The target is a bacterial addiction module toxin of the HicA family.

Target sequence: MLTDSREIIRRLEREGWALVRSKGSHRQYKHPTKVGRITVAHPKKNIPPKTAADIYRQAGWPKD

Starting minibinder: MSLAQKVANAVDTVYEAARESKDPELRAILRRLRRVLRKDLTRALQVQLRLFRRRMRRIDRESGLYRMAQGLASLIERELRRRGVPPSQ

The predicted pose of the binder on its target:
Amino acid sequence: MLTDSREIIRRLEREGWALVRSKGSHRQYKHPTKVGRITVAHPKKNIPPKTAADIYRQAGWPKD
Amino acid sequence: MSLAQKVANAVDTVYEAARESKDPELRAILRRLRRVLRKDLTRALQVQLRLFRRRMRRIDRESGLYRMAQGLASLIERELRRRGVPPSQ
């Protein structure tokens, strides 16, 4: 499971999510055809596992 | 939700991303896309899709914004096909 915000953001962007709001260290991402909004703390080397798992669920990524 | 509504939602989403990336030309095209979608103007939608695709060539191809824009273009093409318009070039 990815926990580095740079790797998570890179994957989100590869899959068509784009930054729609940046406030402080928090970045919000949306996708044109998927519902919901994903918030990523950035930069953050070690996003807590529960938070990373929530990002995975929101992005539709298989758990690993 | 209808395909037309999905397209409209996607236009609004790409507009948010274009605003965050400070791209006023892209925002202007997206405002026109939203207007022609609201007014159900099929030929105008075809014109705006061509302009949108041309503007996309100036966006970093590795960016999330570019990929998001590709998704919107595909949705607009599906909506045009639903309206009976053949795929444009």
């Amino acid at each position: 499971m990815l926990t580095d915000s740079r790797e998570i953001i890179r994957r989100l962007e590869r899959e068509g999510w784009a930054l729609v709001r940046s406030k402080g260290s928090h970045r919000q991402y949306k996708h044109p055809t998927k519902v919901g909004r994903i918030t990523v703390a950035h930069p953050k080397k070690n996003i807590p596992p529960k938070t990373a798992a929530d990002i995975y669920r929101q992005a539709g990524w298989p758990k690993d | 939700m209808s395909l037309a509504q999905k397209v409209a939602n996607a236009v609004d989403t790409v507009y948010e991303a274009a605003r965050e990336s400070k791209d006023p030309e892209l925002r202007a095209i997206l405002r026109r896309l939203r207007r022609v979608l609201r007014k159900d103007l099929t030929r105008a939608l075809q014109v705006q899709l061509r302009l949108f695709r041309r503007r996309m060539r100036r966006i970093d191809r590795e960016s999330g914004l570019y990929r998001m824009a590709q998704g919107l273009a595909s949705l607009i093409e599906r909506e045009l096909r639903r309206r009976g318009v053949p795929p444009s070039q």

Nothing here is measured; all structures and outcomes are computed predictions.

## Positions 65 and 68

Q: Does the variant with binder Leu65 to Asp and Met68 to Glu retain less affinity than the starting design?

A: Yes, it is predicted to retain far less. In helix 4, Met68 rests against target Ala18, His31 and Pro32, while Leu65 grazes Ala18. The variant has no reliable placement. This largely nonpolar patch may disfavor charges, though neither substitution can be blamed alone.

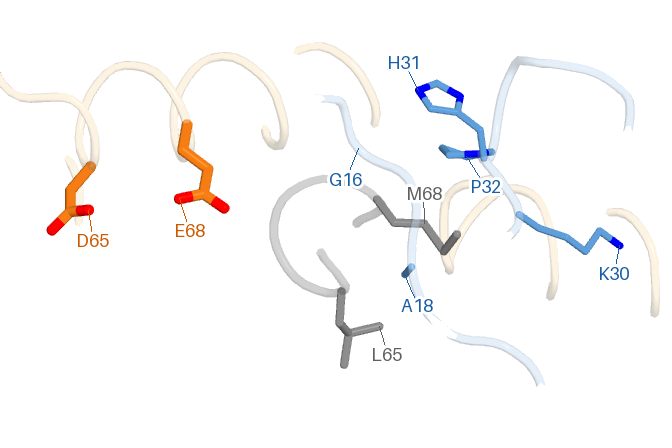
Leu65 to Asp and Met68 to Glu are overlaid on the earlier pose, old side chains gray and new ones orange, with target residues including Ala18, His31 and Pro32 in blue. Dashes in these pictures mark polar contacts in a single prediction; only those that persist from model to model count as bonds in the text.

## Position 16

Q: Would you say binder Glu16 to His pushes affinity up or down?

A: Sharply down, by prediction. Glu16, in helix 1, lies against target Val20 and forms salt bridges with Lys30 and Arg37. Histidine lacks the negative charge, which may explain why no clear complex emerges.

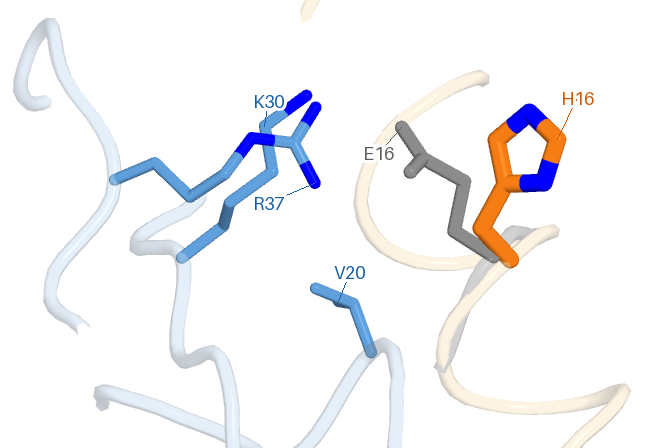
Glu16 to His is overlaid on the earlier pose beside target Val20, Lys30 and Arg37.

## Position 64

Q: If binder Gly64 to Trp were the only change, would binding remain the same?

A: No, predicted binding would fall greatly. Gly64, in helix 4, skims target Glu13, Gly16, Trp17 and Ala18. The variant docks uncertainly, probably because a bulky ring has no room there.

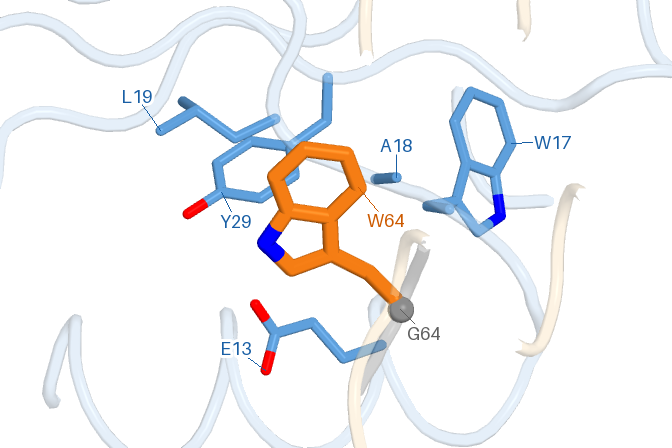
Gly64 to Trp is overlaid on the earlier pose near target Glu13, Trp17 and Ala18.

## Tyrosine at 67

Q: Is binding diminished by binder Arg67 to Tyr?

A: Yes, predicted binding is greatly diminished. Arg67, in helix 4, leans on target Arg14 and hydrogen-bonds to its backbone. Tyrosine yields no dependable arrangement; its rigid ring may fit poorly against that backbone.

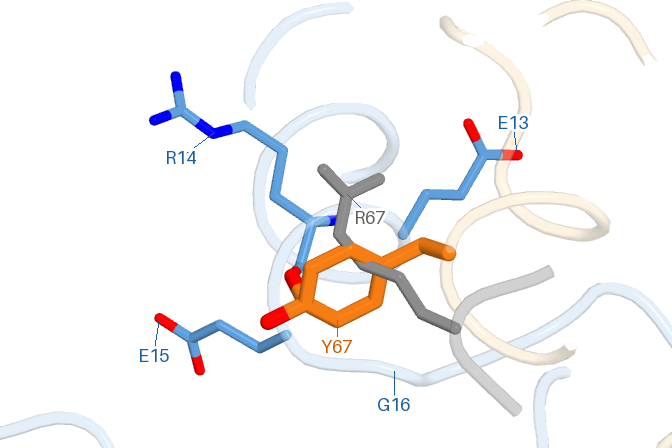
Arg67 to Tyr appears beside target Glu13, Arg14 and Glu15.

## Asparagine at 67

Q: Does the binder's Arg67 to Asn variant retain less affinity than the current lead, still the starting design?

A: No, it is predicted to hold far more, and becomes the current lead. The contacts with target Arg14 give way to a hydrogen bond with the backbone of target Glu13. A short amide plausibly suits this close approach, with less flexibility to lose than arginine.

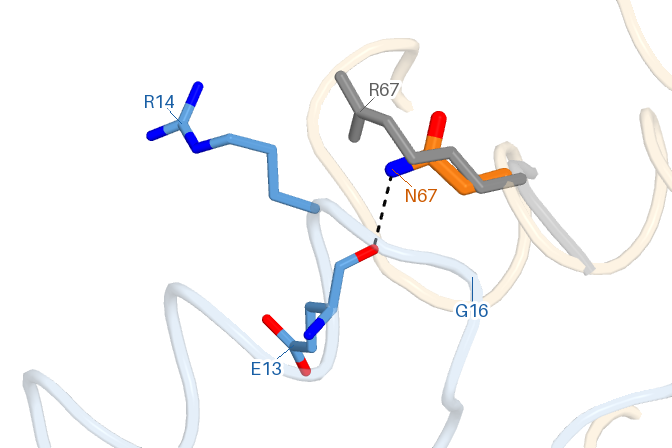
Arg67 to Asn appears beside target Glu13, Arg14 and Gly16.

## Position 17

Q: Which way do you think binder Ala17 to Trp pushes affinity?

A: Far down, as modelled. Ala17, in helix 1, only brushes target Ala18, Leu19 and Val20. The variant finds no convincing fit, suggesting that tryptophan crowds this strand.

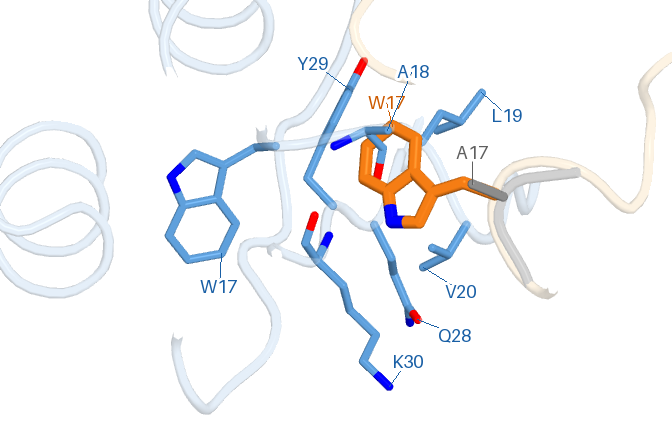
Ala17 to Trp is overlaid on the earlier pose near target Ala18, Leu19 and Val20.

## Glycine at 10

Q: If binder Ala10 to Gly were the only difference from the current lead, would binding stay the same?

A: No, computed binding would drop steeply. Ala10, in helix 1, sits against target Pro32, which glycine scarcely reaches. Removing the methyl group likely costs packing and may loosen the helix.

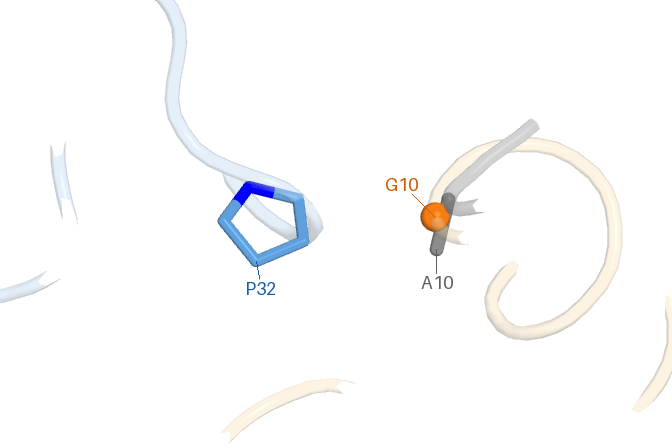
Ala10 to Gly appears beside target Pro32.

## Proline at 10

Q: Is binding diminished in the binder's Ala10 to Pro variant?

A: Yes, a severe loss is predicted. Where alanine meets target Pro32, proline leaves the binder without a trustworthy placement. Lacking a backbone amide hydrogen, it probably distorts helix 1.

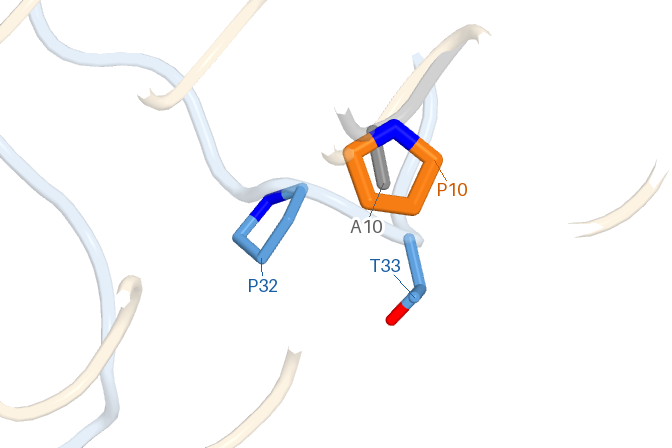
Ala10 to Pro appears with target Pro32 and Thr33.

## Positions 20 and 64

Q: Does the variant with binder Glu20 to Asp and Gly64 to Tyr retain less affinity?

A: Yes, far less is predicted, and its docking is uncertain. Glu20, in helix 1, lies along target Leu19, Val20 and Arg21, and aspartate has less reach. Crowding at position 64 would echo the tryptophan result there, but the effects are not separated.

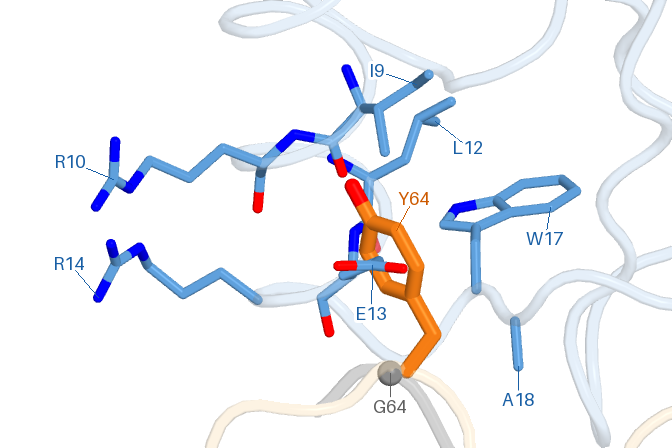
Gly64 to Tyr is overlaid on the earlier pose near target Glu13, Trp17 and Ala18.

## Positions 71 and 74

Q: In your opinion, do binder Gly71 to Ile and Ser74 to Arg push affinity up or down?

A: Up, by prediction, and both join Asn67 in the current lead. Neither original helix 4 residue touches the target consistently. Ile71 now meets target Pro32, Arg74 makes no lasting contact, and binder Glu16 gains packing against target Lys30. Added nonpolar contact and a steadier helix are plausible causes, though neither substitution is tested alone.

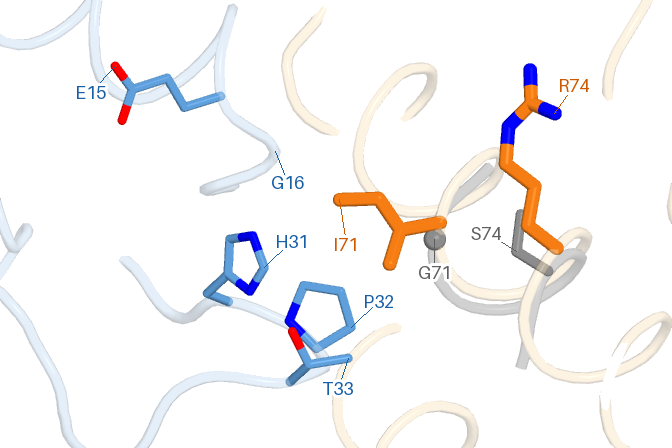
Gly71 to Ile and Ser74 to Arg appear with target His31, Pro32 and Thr33.

## Position 13

Q: With binder Thr13 to Ile as the only difference, would binding remain the same?

A: Yes, predicted binding would be about the same, so Thr13 stays. In helix 1, isoleucine keeps threonine's contacts with target Lys30 and Pro32 and adds His31. However, binder Glu16 loses its salt bridge to target Arg37, perhaps cancelling the gain.

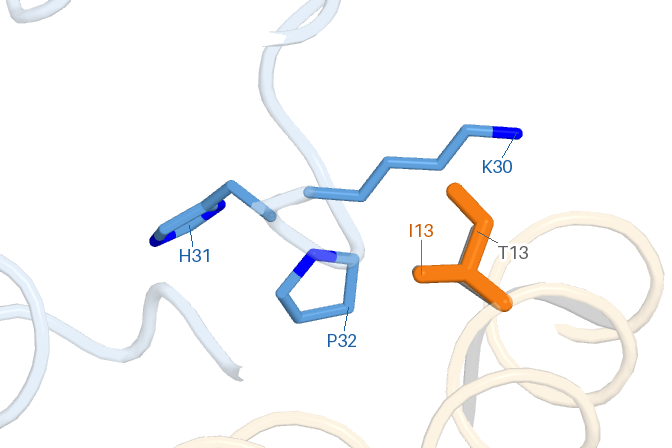
Thr13 to Ile appears beside target Lys30, His31 and Pro32.

## Positions 20 and 71

Q: Is binding diminished by binder Glu20 to Phe with Ile71 to Leu?

A: Yes, modelled binding is diminished. Phe20 keeps target Leu19, Val20 and Arg21 and adds Ser22, while Leu71 touches target His31 as well as Pro32. These broader contacts do not explain the loss, and either substitution could be responsible.

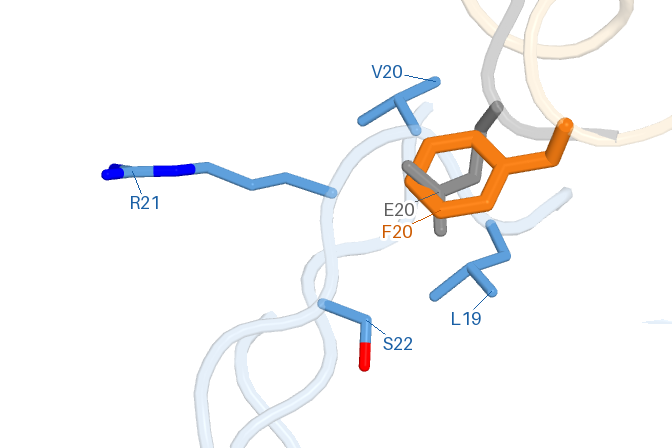
Glu20 to Phe appears along target Leu19, Val20, Arg21 and Ser22.

## Positions 10 and 64

Q: Does the variant with binder Ala10 to Leu and Gly64 to Val retain less affinity than the current lead?

A: Yes, it is expected to retain far less, with no well-defined complex. Both side chains grow, one facing target Pro32 and the other near target Trp17 and Ala18. Crowding at either site could hold the helices off the surface.

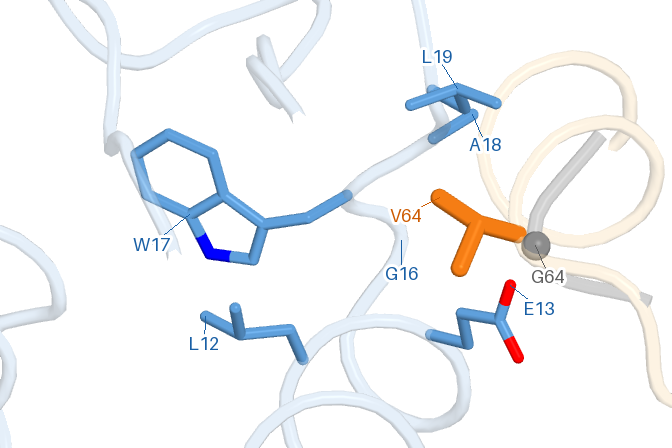
Gly64 to Val is overlaid on the earlier pose near target Glu13, Gly16, Trp17 and Ala18.

## Positions 16 and 65

Q: Would you expect binder Glu16 to Asp with Leu65 to Arg to move affinity up or down?

A: Far down, in the prediction, and the placement becomes unreliable. Aspartate keeps the charge but may be too short to bridge target Lys30 and Arg37. Arginine brings charge near target Ala18, so either change could matter.

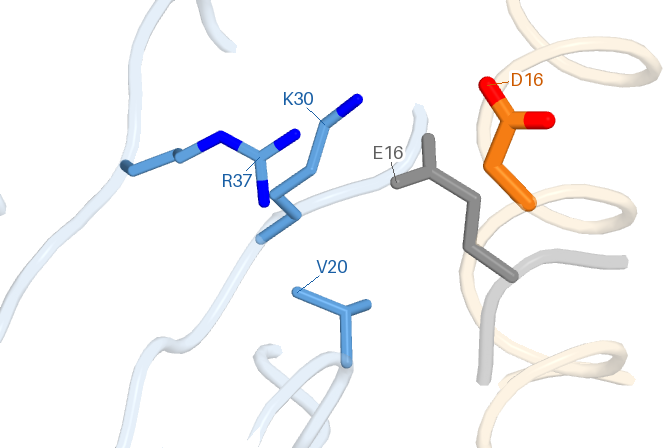
Glu16 to Asp is overlaid on the earlier pose beside target Val20, Lys30 and Arg37.

## Methionine at 20

Q: If binder Glu20 to Met were the sole substitution, would binding remain the same?

A: Yes, computed binding would be about the same, and the current lead stands. Methionine keeps target Leu19 and Val20 but loses Arg21, suggesting that neither that contact nor the negative charge is essential.

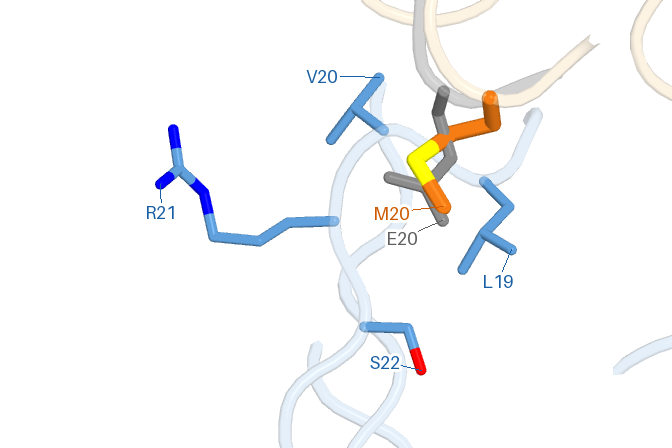
Glu20 to Met appears along target Leu19, Val20, Arg21 and Ser22.

## Glutamine at 20

Q: Is binding diminished in the binder's Glu20 to Gln variant?

A: No, predicted binding is essentially unchanged, and Glu20 stays. Glutamine touches the same target Leu19, Val20 and Arg21, so a similar shape seems sufficient without the charge.

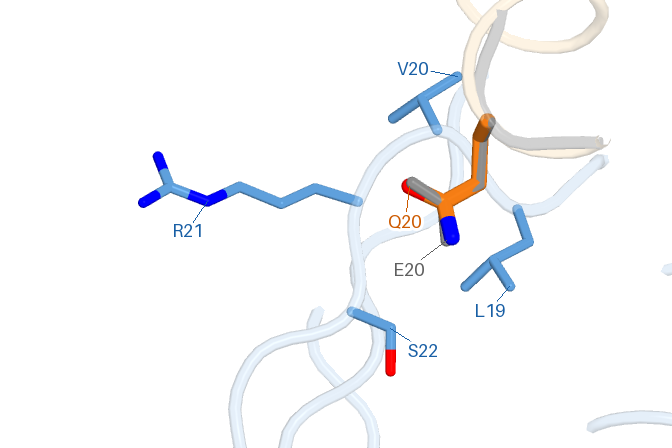
Glu20 to Gln appears along target Leu19, Val20, Arg21 and Ser22.

## What the predictions favor

The best design overall carries Arg67 to Asn, Gly71 to Ile and Ser74 to Arg. It has a confidently modelled interface and is predicted to bind far better than the start.

Final sequence: MSLAQKVANAVDTVYEAARESKDPELRAILRRLRRVLRKDLTRALQVQLRLFRRRMRRIDRESGLYNMAQILARLIERELRRRGVPPSQ

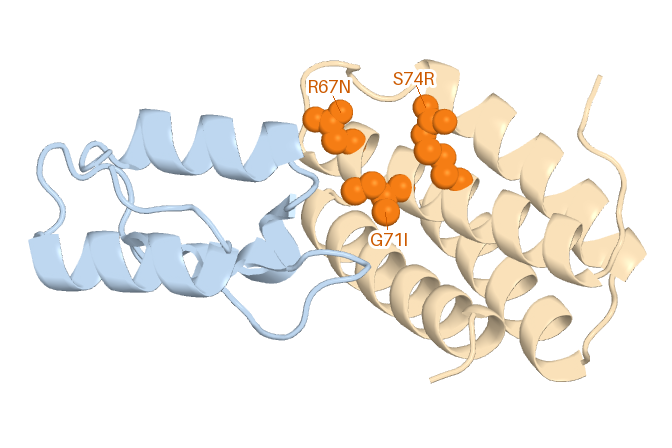
The final complex shows the target in pale blue and the binder in pale orange, with side chains changed from the start as orange spheres.

The predictions favor a binder whose helices 1 and 4 gather around target Pro32, using a small Ala10, threonine or isoleucine at 13, and nonpolar Met68 and Ile71. The evidence for those last two comes from paired substitutions. They also favor binder Glu16, a long acidic side chain reaching target Lys30 and Arg37, and Asn67, a short hydrogen-bond donor to the backbone of target Glu13. Binder position 20 is more tolerant, accepting glutamate, glutamine or methionine.

They disfavor glycine or proline at binder position 10, histidine at 16, tyrosine at 67, and bulk at Ala17 or Gly64, where light contact seems to reflect a tight fit. Charges at 65 and 68 also look risky, although they appear only in combined substitutions.